Side-chain replacements in a minibinder against a DUF4440 protein

The target is a DUF4440 domain-containing protein from Betaproteobacteria.

Target sequence: MPMNLDPDLTAAVRHLIDSGCHYRMEALAACYAPDLRIVMVSENGETLTFDYAQNLAFFQSLKDAGAAPLNTAVIFNHAEAHEGIGYVSATRRMDLGQGEKRIVFTLMLRHDGARWQVFREHAVITGAASLLSKGNP

Starting binder sequence: QRRSASQTILAVLRRALRRLRDNNDDDTKAVAKIIVFLIRQFISEDMEGYEEILELIDEIEELLAQ

Predicted complex (target, then binder):
């Protein structure tokens, strides 16, 4: 049914998600390119940018704090490969007990001849999570 | 091993605070910034431990400002 979903890209992104959600740090590190840049955008437009080392240190900090595995559910909106560059849009739900937050990820991947690695990530936090921050007078 | 969302948030914040107190370098600050940024998106007044969560965030932000 999803005719525009490249199966190698969706498999690579599922592997990344599974690796991160279970804090498999060696596998996760292999899913990213060293020139990674991530931009996270809050619902009110505030942004935070971080790189490869900072992203891995963040997941390591969750692991070291004993955080439970994260939700691996994902919906792929688009997955297209062209001349060694991958473009993936995916939607995930983040559930902190109040559940309904959606995060839309745009991922750019590069194939190095052996594997797909993410080198750009843009994550937008949307949906019912706005109710948690929207009521500020 | 079984933790509520509030207990997970508290554990992550307490560890981030301890790390900042032990070593306030740029990498430790960057991780703490990511943690606070994300947690602020998901907390609400009706969460168990909300007041303690805010207190930990405030302490972290004071250290980040140094």
């Amino acid at each position: 049914m999803p005719m525009n979903l490249d199966p190698d890209l969706t498999a690579a992104v599922r592997h990344l998600i599974d690796s991160g959600c279970h804090y498999r740090m060696e596998a996760l590190a292999a899913c990213y390119a060293p020139d990674l840049r991530i931009v996270m955008v809050s619902e009110n437009g505030e942004t935070l940018t971080f790189d490869y080392a900072q992203n891995l240190a963040f997941f390591q900090s969750l692991k070291d704090a004993g955080a439970a595995p994260l939700n691996t559910a994902v919906i792929f909106n688009h997955a297209e490969a062209h001349e060694g560059i991958g473009y993936v849009s995916a939607t995930r739900r983040m559930d902190l007990g109040q559940g309904e937050k959606r995060i839309v990820f745009t991922l750019m991947l590069r194939h190095d001849g052996a594997r797909w690695q993410v080198f750009r990530e843009h994550a937008v936090i949307t949906g019912a999570a706005s109710l948690l921050s929207k009521g500020n007078p | 091993q079984r933790r509520s969302a509030s207990q997970t948030i508290l554990a992550v914040l307490r560890r981030a605070l301890r790390r900042l107190r032990d070593n306030n370098d740029d990498d430790t600050k960057a991780v703490a910034k990511i943690i606070v940024f994300l947690i602020r998106q998901f907390i609400s007044e009706d969460m168990e431990g909300y007041e303690e969560i805010l207190e930990l965030i405030d302490e972290i932000e004071e250290l980040l400002a140094q």

All structures and binding outcomes here are computer predictions, not measurements.

Q: Would changing binder phenylalanine 37 to leucine, in helix 2, make it bind any differently from the starting sequence?

A: Yes, far more weakly, by prediction. Phe37 lies against target Met40, Ser42, Glu46, Thr47 and Leu48, whereas the Leu37 variant cannot be placed reliably on the target. Leucine is also hydrophobic, so this strand surface probably needs the broad, flat ring. The starting design remains the parent sequence, the best so far, on which each variant is built.

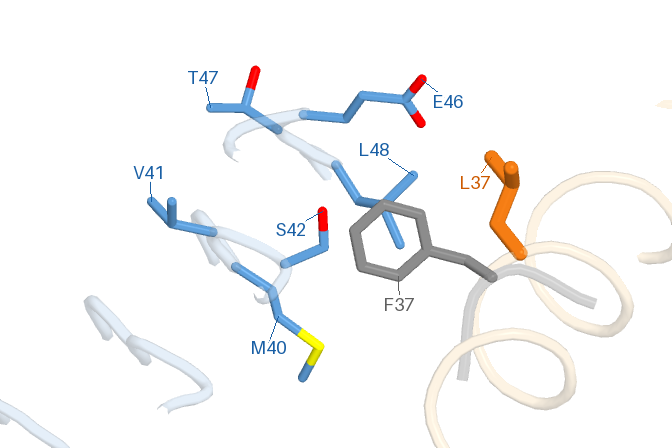
Phenylalanine 37 (gray) to leucine (orange), with target Met40, Val41, Ser42, Glu46, Thr47 and Leu48 in blue. The close-ups each come from a single predicted structure, whose polar contacts are dashed; only those that persist from model to model count as bonds in the text.

Q: Is arginine 3 to tyrosine, in helix 1, expected to increase the binder's affinity?

A: No; no change is expected. Neither side chain keeps a lasting contact with the target, so trading a charge for a ring has little to act on. The replacement is dropped.

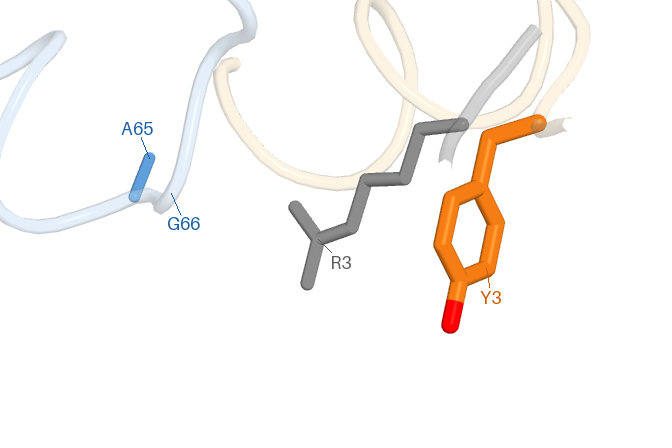
Arginine 3 to tyrosine, with target Ala65 and Gly66.

Q: Does alanine 30 to asparagine, in the binder's second helix, weaken binding?

A: Yes, it is predicted to. Both residues rest against target Gln54, so the contacts do not explain the loss. Asparagine is less suited to helices than alanine, which may contribute. Ala30 stays.

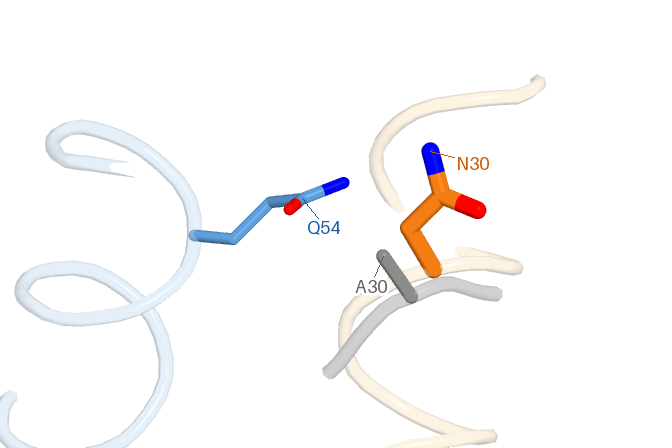
Alanine 30 to asparagine, with target Gln54.

Q: Is arginine 15 to histidine, in the binder's first helix, something I'd regret ordering?

A: No, it improves predicted binding. Arg15 contacts target Asp64 and Ala65 and forms a salt bridge with Asp64. His15 gives up the bridge, keeps both neighbors and adds target Ser61. A compact ring fitted against this target helix may be worth more than the charge pair. This variant becomes the parent sequence.

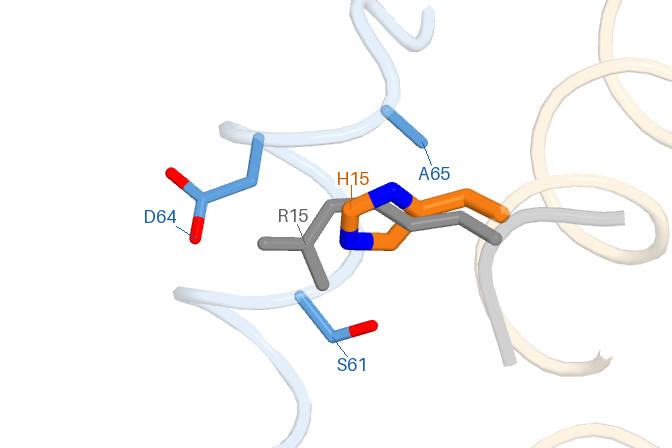
Arginine 15 to histidine, with target Ser61, Asp64 and Ala65.

Q: Would phenylalanine 37 to arginine leave the binder holding the target any differently from the parent sequence?

A: Yes, far more weakly in the model. Of the ring's partners, Arg37 retains only target Leu48. Binder Val31 also loses target Phe58, and binder Gln41 loses its backbone hydrogen bond to target Lys101. A flexible, charged chain seems no better able than leucine to stand in for the ring, and Phe37 stays.

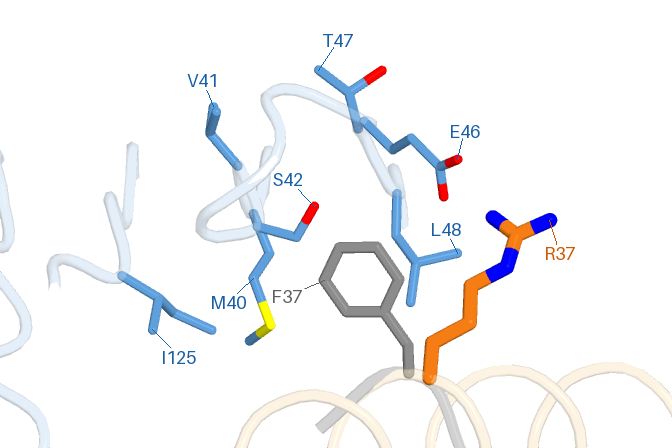
Phenylalanine 37 to arginine, with target Met40, Ser42, Glu46, Thr47 and Leu48 among the residues shown.

Q: Is arginine 3 to leucine expected to raise the binder's affinity?

A: No; it is expected to stay about level. Arg3 has no steady partner, and Leu3 only grazes target Gly66. As with tyrosine, the position appears too peripheral to matter, and the parent sequence stands.

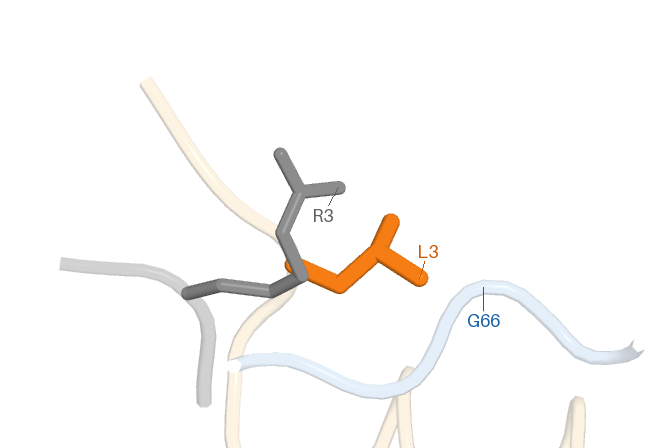
Arginine 3 to leucine, with target Gly66 and the old binder laid onto the new pose.

Q: Does leucine 38 to proline, in the binder's second helix, weaken binding?

A: Yes, predicted binding falls sharply. Leu38 contacts target Met40 and Phe58, while Pro38 reaches only Met40. Binder Phe42 gains target Ile125, but binder Val31 leaves Phe58, and the backbone hydrogen bond from binder Gln41 to target Lys101 disappears. Proline lacks the amide hydrogen a helix relies on, so it probably distorts the helix as well as shrinking the hydrophobic contact. Leu38 stays.

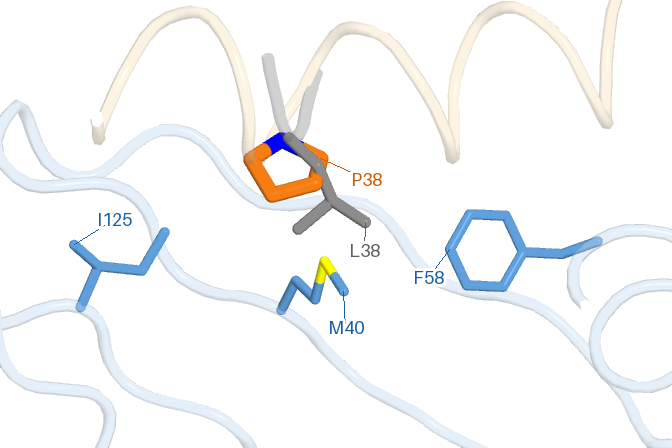
Leucine 38 to proline, with target Met40, Phe58 and Ile125.

Q: Would I regret ordering a binder with both alanine 11 to leucine, in helix 1, and serine 44 to proline, in a loop?

A: Not really; predicted binding is about unchanged. Position 11 only brushes target Ala65 either way. Pro44 sits more firmly against target Gln98 than serine does, but binder Met47 loses its hold on Gln98, perhaps an even trade. Neither replacement is kept.

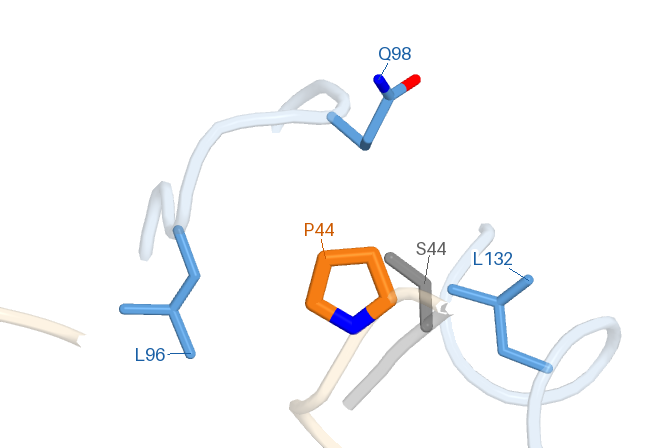
Serine 44 to proline, with target Leu96, Gln98 and Leu132.

Q: Would alanine 30 to arginine together with isoleucine 35 to methionine, both in helix 2, change how tightly the binder binds?

A: Yes, it is predicted to bind more weakly. Arg30 keeps target Gln54 and adds a hydrogen bond to the backbone of target Thr49. Met35 keeps target Phe58 and adds Leu62. Binder Lys33 gains target Leu48, while binder Val31 loses Phe58. Added contacts evidently do not guarantee a better fit. Losing Ala30 may hurt, as with asparagine, but neither replacement is tested alone. Both are dropped.

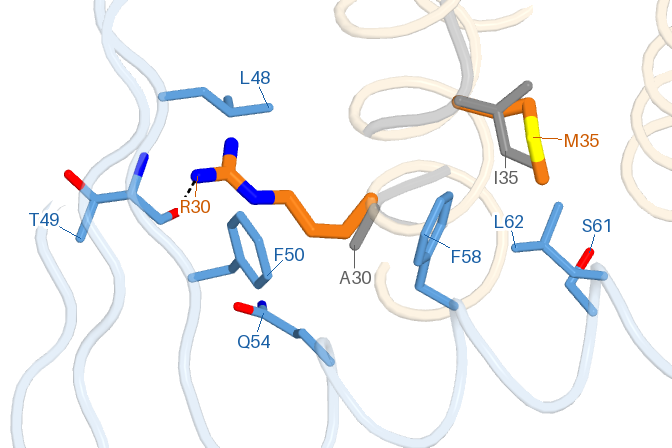
Alanine 30 to arginine and isoleucine 35 to methionine, with target residues including Thr49, Gln54, Phe58 and Leu62.

Q: Is methionine 47 to leucine, in a binder loop, expected to increase affinity?

A: No; no real change is expected. Met47 leans on target Gln98, whereas Leu47 only skims target Leu96 and Gln98. This suggests that the loop contact contributes little. Met47 stays.

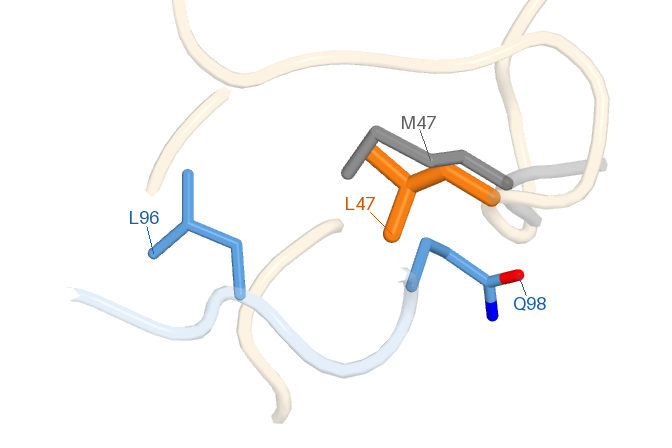
Methionine 47 to leucine, with target Leu96 and Gln98.

Q: Does changing binder histidine 15 to alanine weaken binding?

A: Yes, in the prediction it does. His15 meets target Ser61, Asp64 and Ala65, and Ala15 holds none of them. Binder Val12 picks up Ala65, but binder Val31 loses target Phe58. A methyl group is probably too short here, which suggests that histidine helps through its own contacts, beyond simply removing arginine. His15 stays.

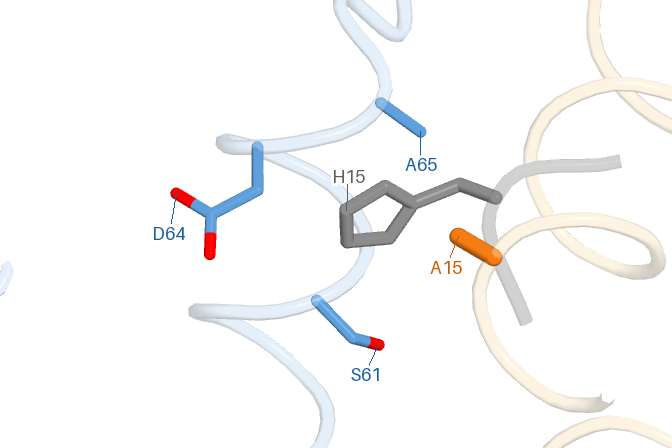
Histidine 15 to alanine, with target Ser61, Asp64 and Ala65.

Q: Is aspartate 46 to threonine, in a binder loop, an order I'd regret?

A: Not really; modelled binding is much the same. Both side chains only graze target Gln98, so the negative charge seems unimportant here. The parent sequence is retained.

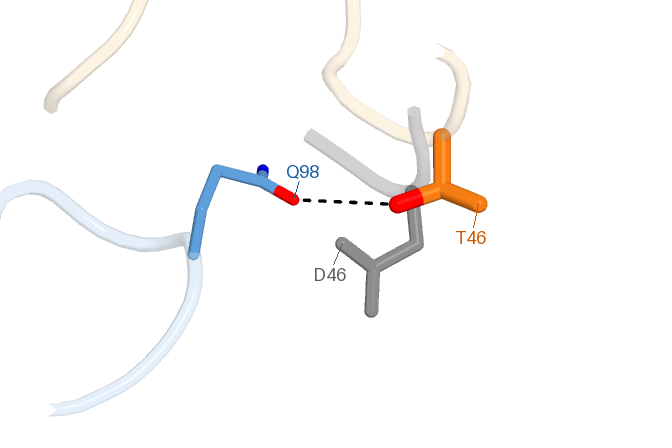
Aspartate 46 to threonine, with target Gln98.

Q: Would glutamine 41 to asparagine, in helix 2, make the binder bind any differently from the parent sequence?

A: No, essentially no differently, by prediction. Like Gln41, Asn41 contacts target Ser42 and Ile125 and hydrogen bonds to the backbone of target Glu43. The backbone hydrogen bond to target Lys101 goes, while binder Phe42 gains Ile125. That bond appears either dispensable or compensated. Gln41 stays.

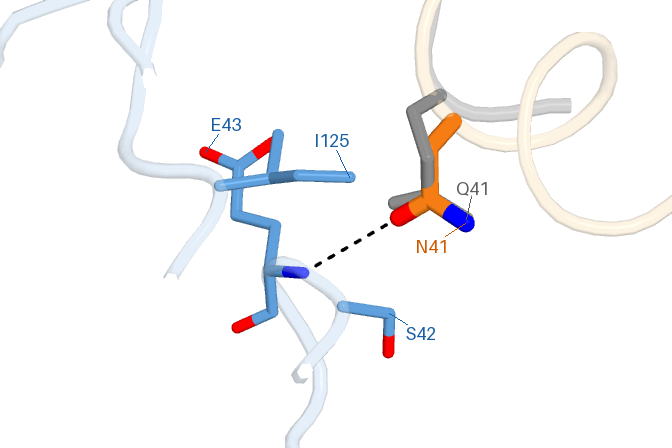
Glutamine 41 to asparagine, with target Ser42, Glu43 and Ile125.

Q: Is glutamine 41 to aspartate expected to increase the binder's affinity?

A: No; about the same affinity is expected. Asp41 keeps target Ser42, Ile125 and the bond to the Glu43 backbone, but loses the bond to target Lys101 and lies against Glu43, a like charge. Binder Phe37 gains target Val41 and binder Phe42 gains Ile125, which may offset any repulsion. The replacement is not kept.

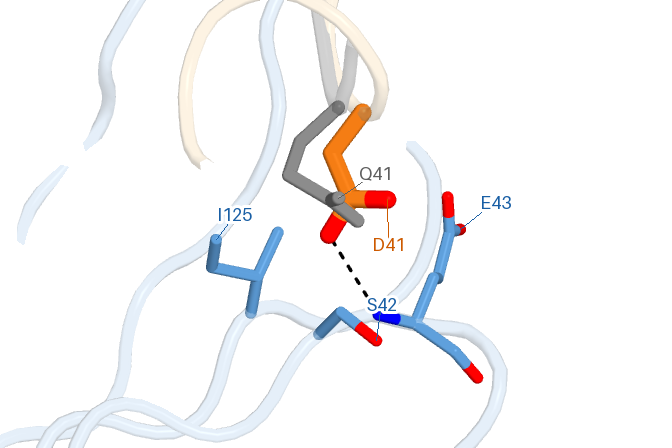
Glutamine 41 to aspartate, with target Ser42, Glu43 and Ile125.

Q: Does pairing serine 4 to isoleucine, in binder helix 1, with phenylalanine 42 to leucine, in helix 2, weaken binding?

A: No, it strengthens predicted binding. Position 4 has no steady target contact before or after. Phe42 contacts target Met94 and Lys101, while Leu42 contacts Met94 and Leu96. Binder Thr8 also gains Leu96 and binder Gln41 gains Met94, although binder Met47 loses target Gln98. The smaller leucine may let the helices settle against this hydrophobic loop, but neither replacement is isolated, so the gain belongs to the pair. Both join His15 in the parent sequence.

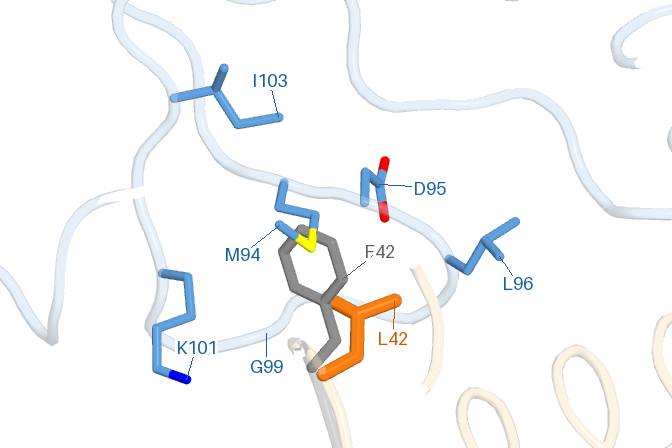
Phenylalanine 42 to leucine, with target Met94, Asp95, Leu96, Gly99, Lys101 and Ile103.

Q: Would I regret ordering the binder with alanine 5 to proline, in helix 1, plus glutamine 41 to serine?

A: Not really; computed binding holds about level. Ala5 lightly touches target Leu96, and Pro5 has no steady partner. Ser41 keeps target Ile125 but loses Ser42, Met94 and the hydrogen bonds to Glu43 and Lys101. Binder Thr8 loses Leu96, while binder Phe37 gains target Val41 and binder Leu42 gains Lys101. The hydrogen bonds at position 41 look optional, and proline may be tolerated because it sits near the start of a helix. Neither replacement is carried forward.

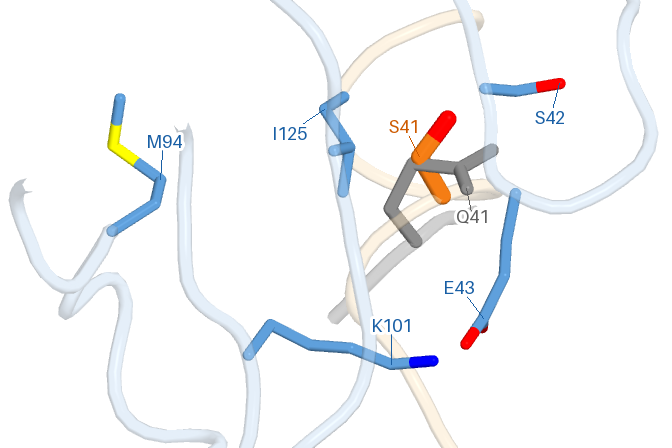
Glutamine 41 to serine, with target Ser42, Glu43, Met94, Lys101 and Ile125.

Q: Would aspartate 26 to glutamate, in helix 2, leave the binder binding any differently from the parent sequence?

A: No, essentially no differently in the model. The side chain lengthens but keeps its charge, and neither version steadily engages the target. Asp26 stays.

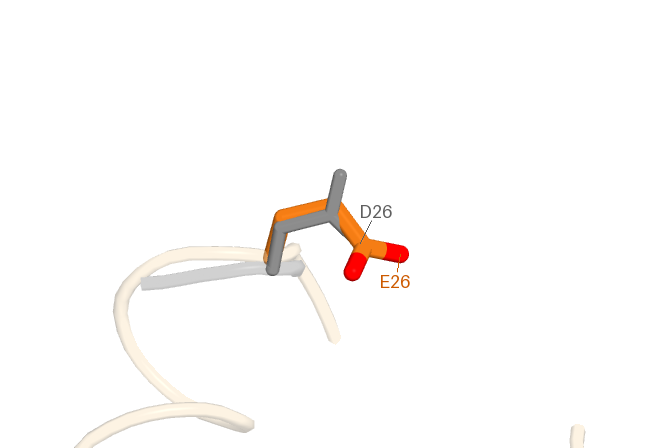
Aspartate 26 to glutamate, with no target residue close enough to be drawn.

The best design overall carries arginine 15 to histidine, serine 4 to isoleucine and phenylalanine 42 to leucine. It is predicted to bind more strongly than the start, and its interface is modelled with confidence.

Final binder sequence: QRRIASQTILAVLRHALRRLRDNNDDDTKAVAKIIVFLIRQLISEDMEGYEEILELIDEIEELLAQ

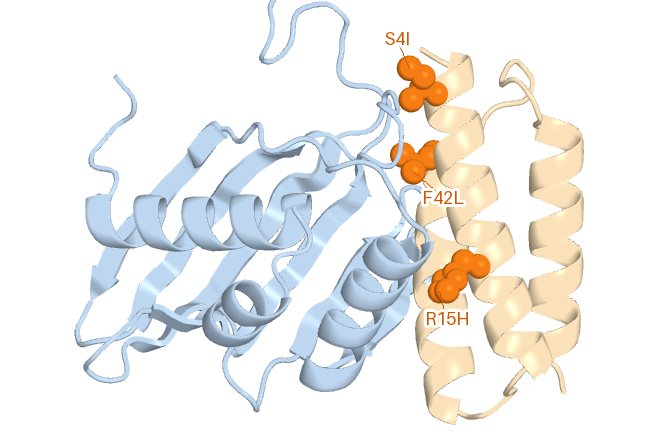
The whole final complex, with the target pale blue, the binder pale orange and the side chains that differ from the start as orange spheres.

The predictions favor a hydrophobic face on an unbroken second helix. Binder Phe37 spreads its ring over the target strands around Met40 and Leu48, and binder Leu38 spans target Met40 and Phe58. Binder Val31, Ile34 and Ile35 also gather around Phe58. Beside target Gln54, a small alanine fares best of the residues tried at binder position 30.

On the first helix, the predictions prefer histidine to arginine or alanine at position 15, facing target Ser61, Asp64 and Ala65. Toward the target loop bearing Met94 and Leu96, they favor binder Leu42, tested only alongside Ile4. Binder position 41 accepts several polar side chains, and the replacements tried at positions 3, 5, 11, 26, 44, 46 and 47 make little difference. The changes to avoid, on these predictions, are removing the ring at 37, putting proline at 38, trimming 15 to alanine and probably enlarging 30.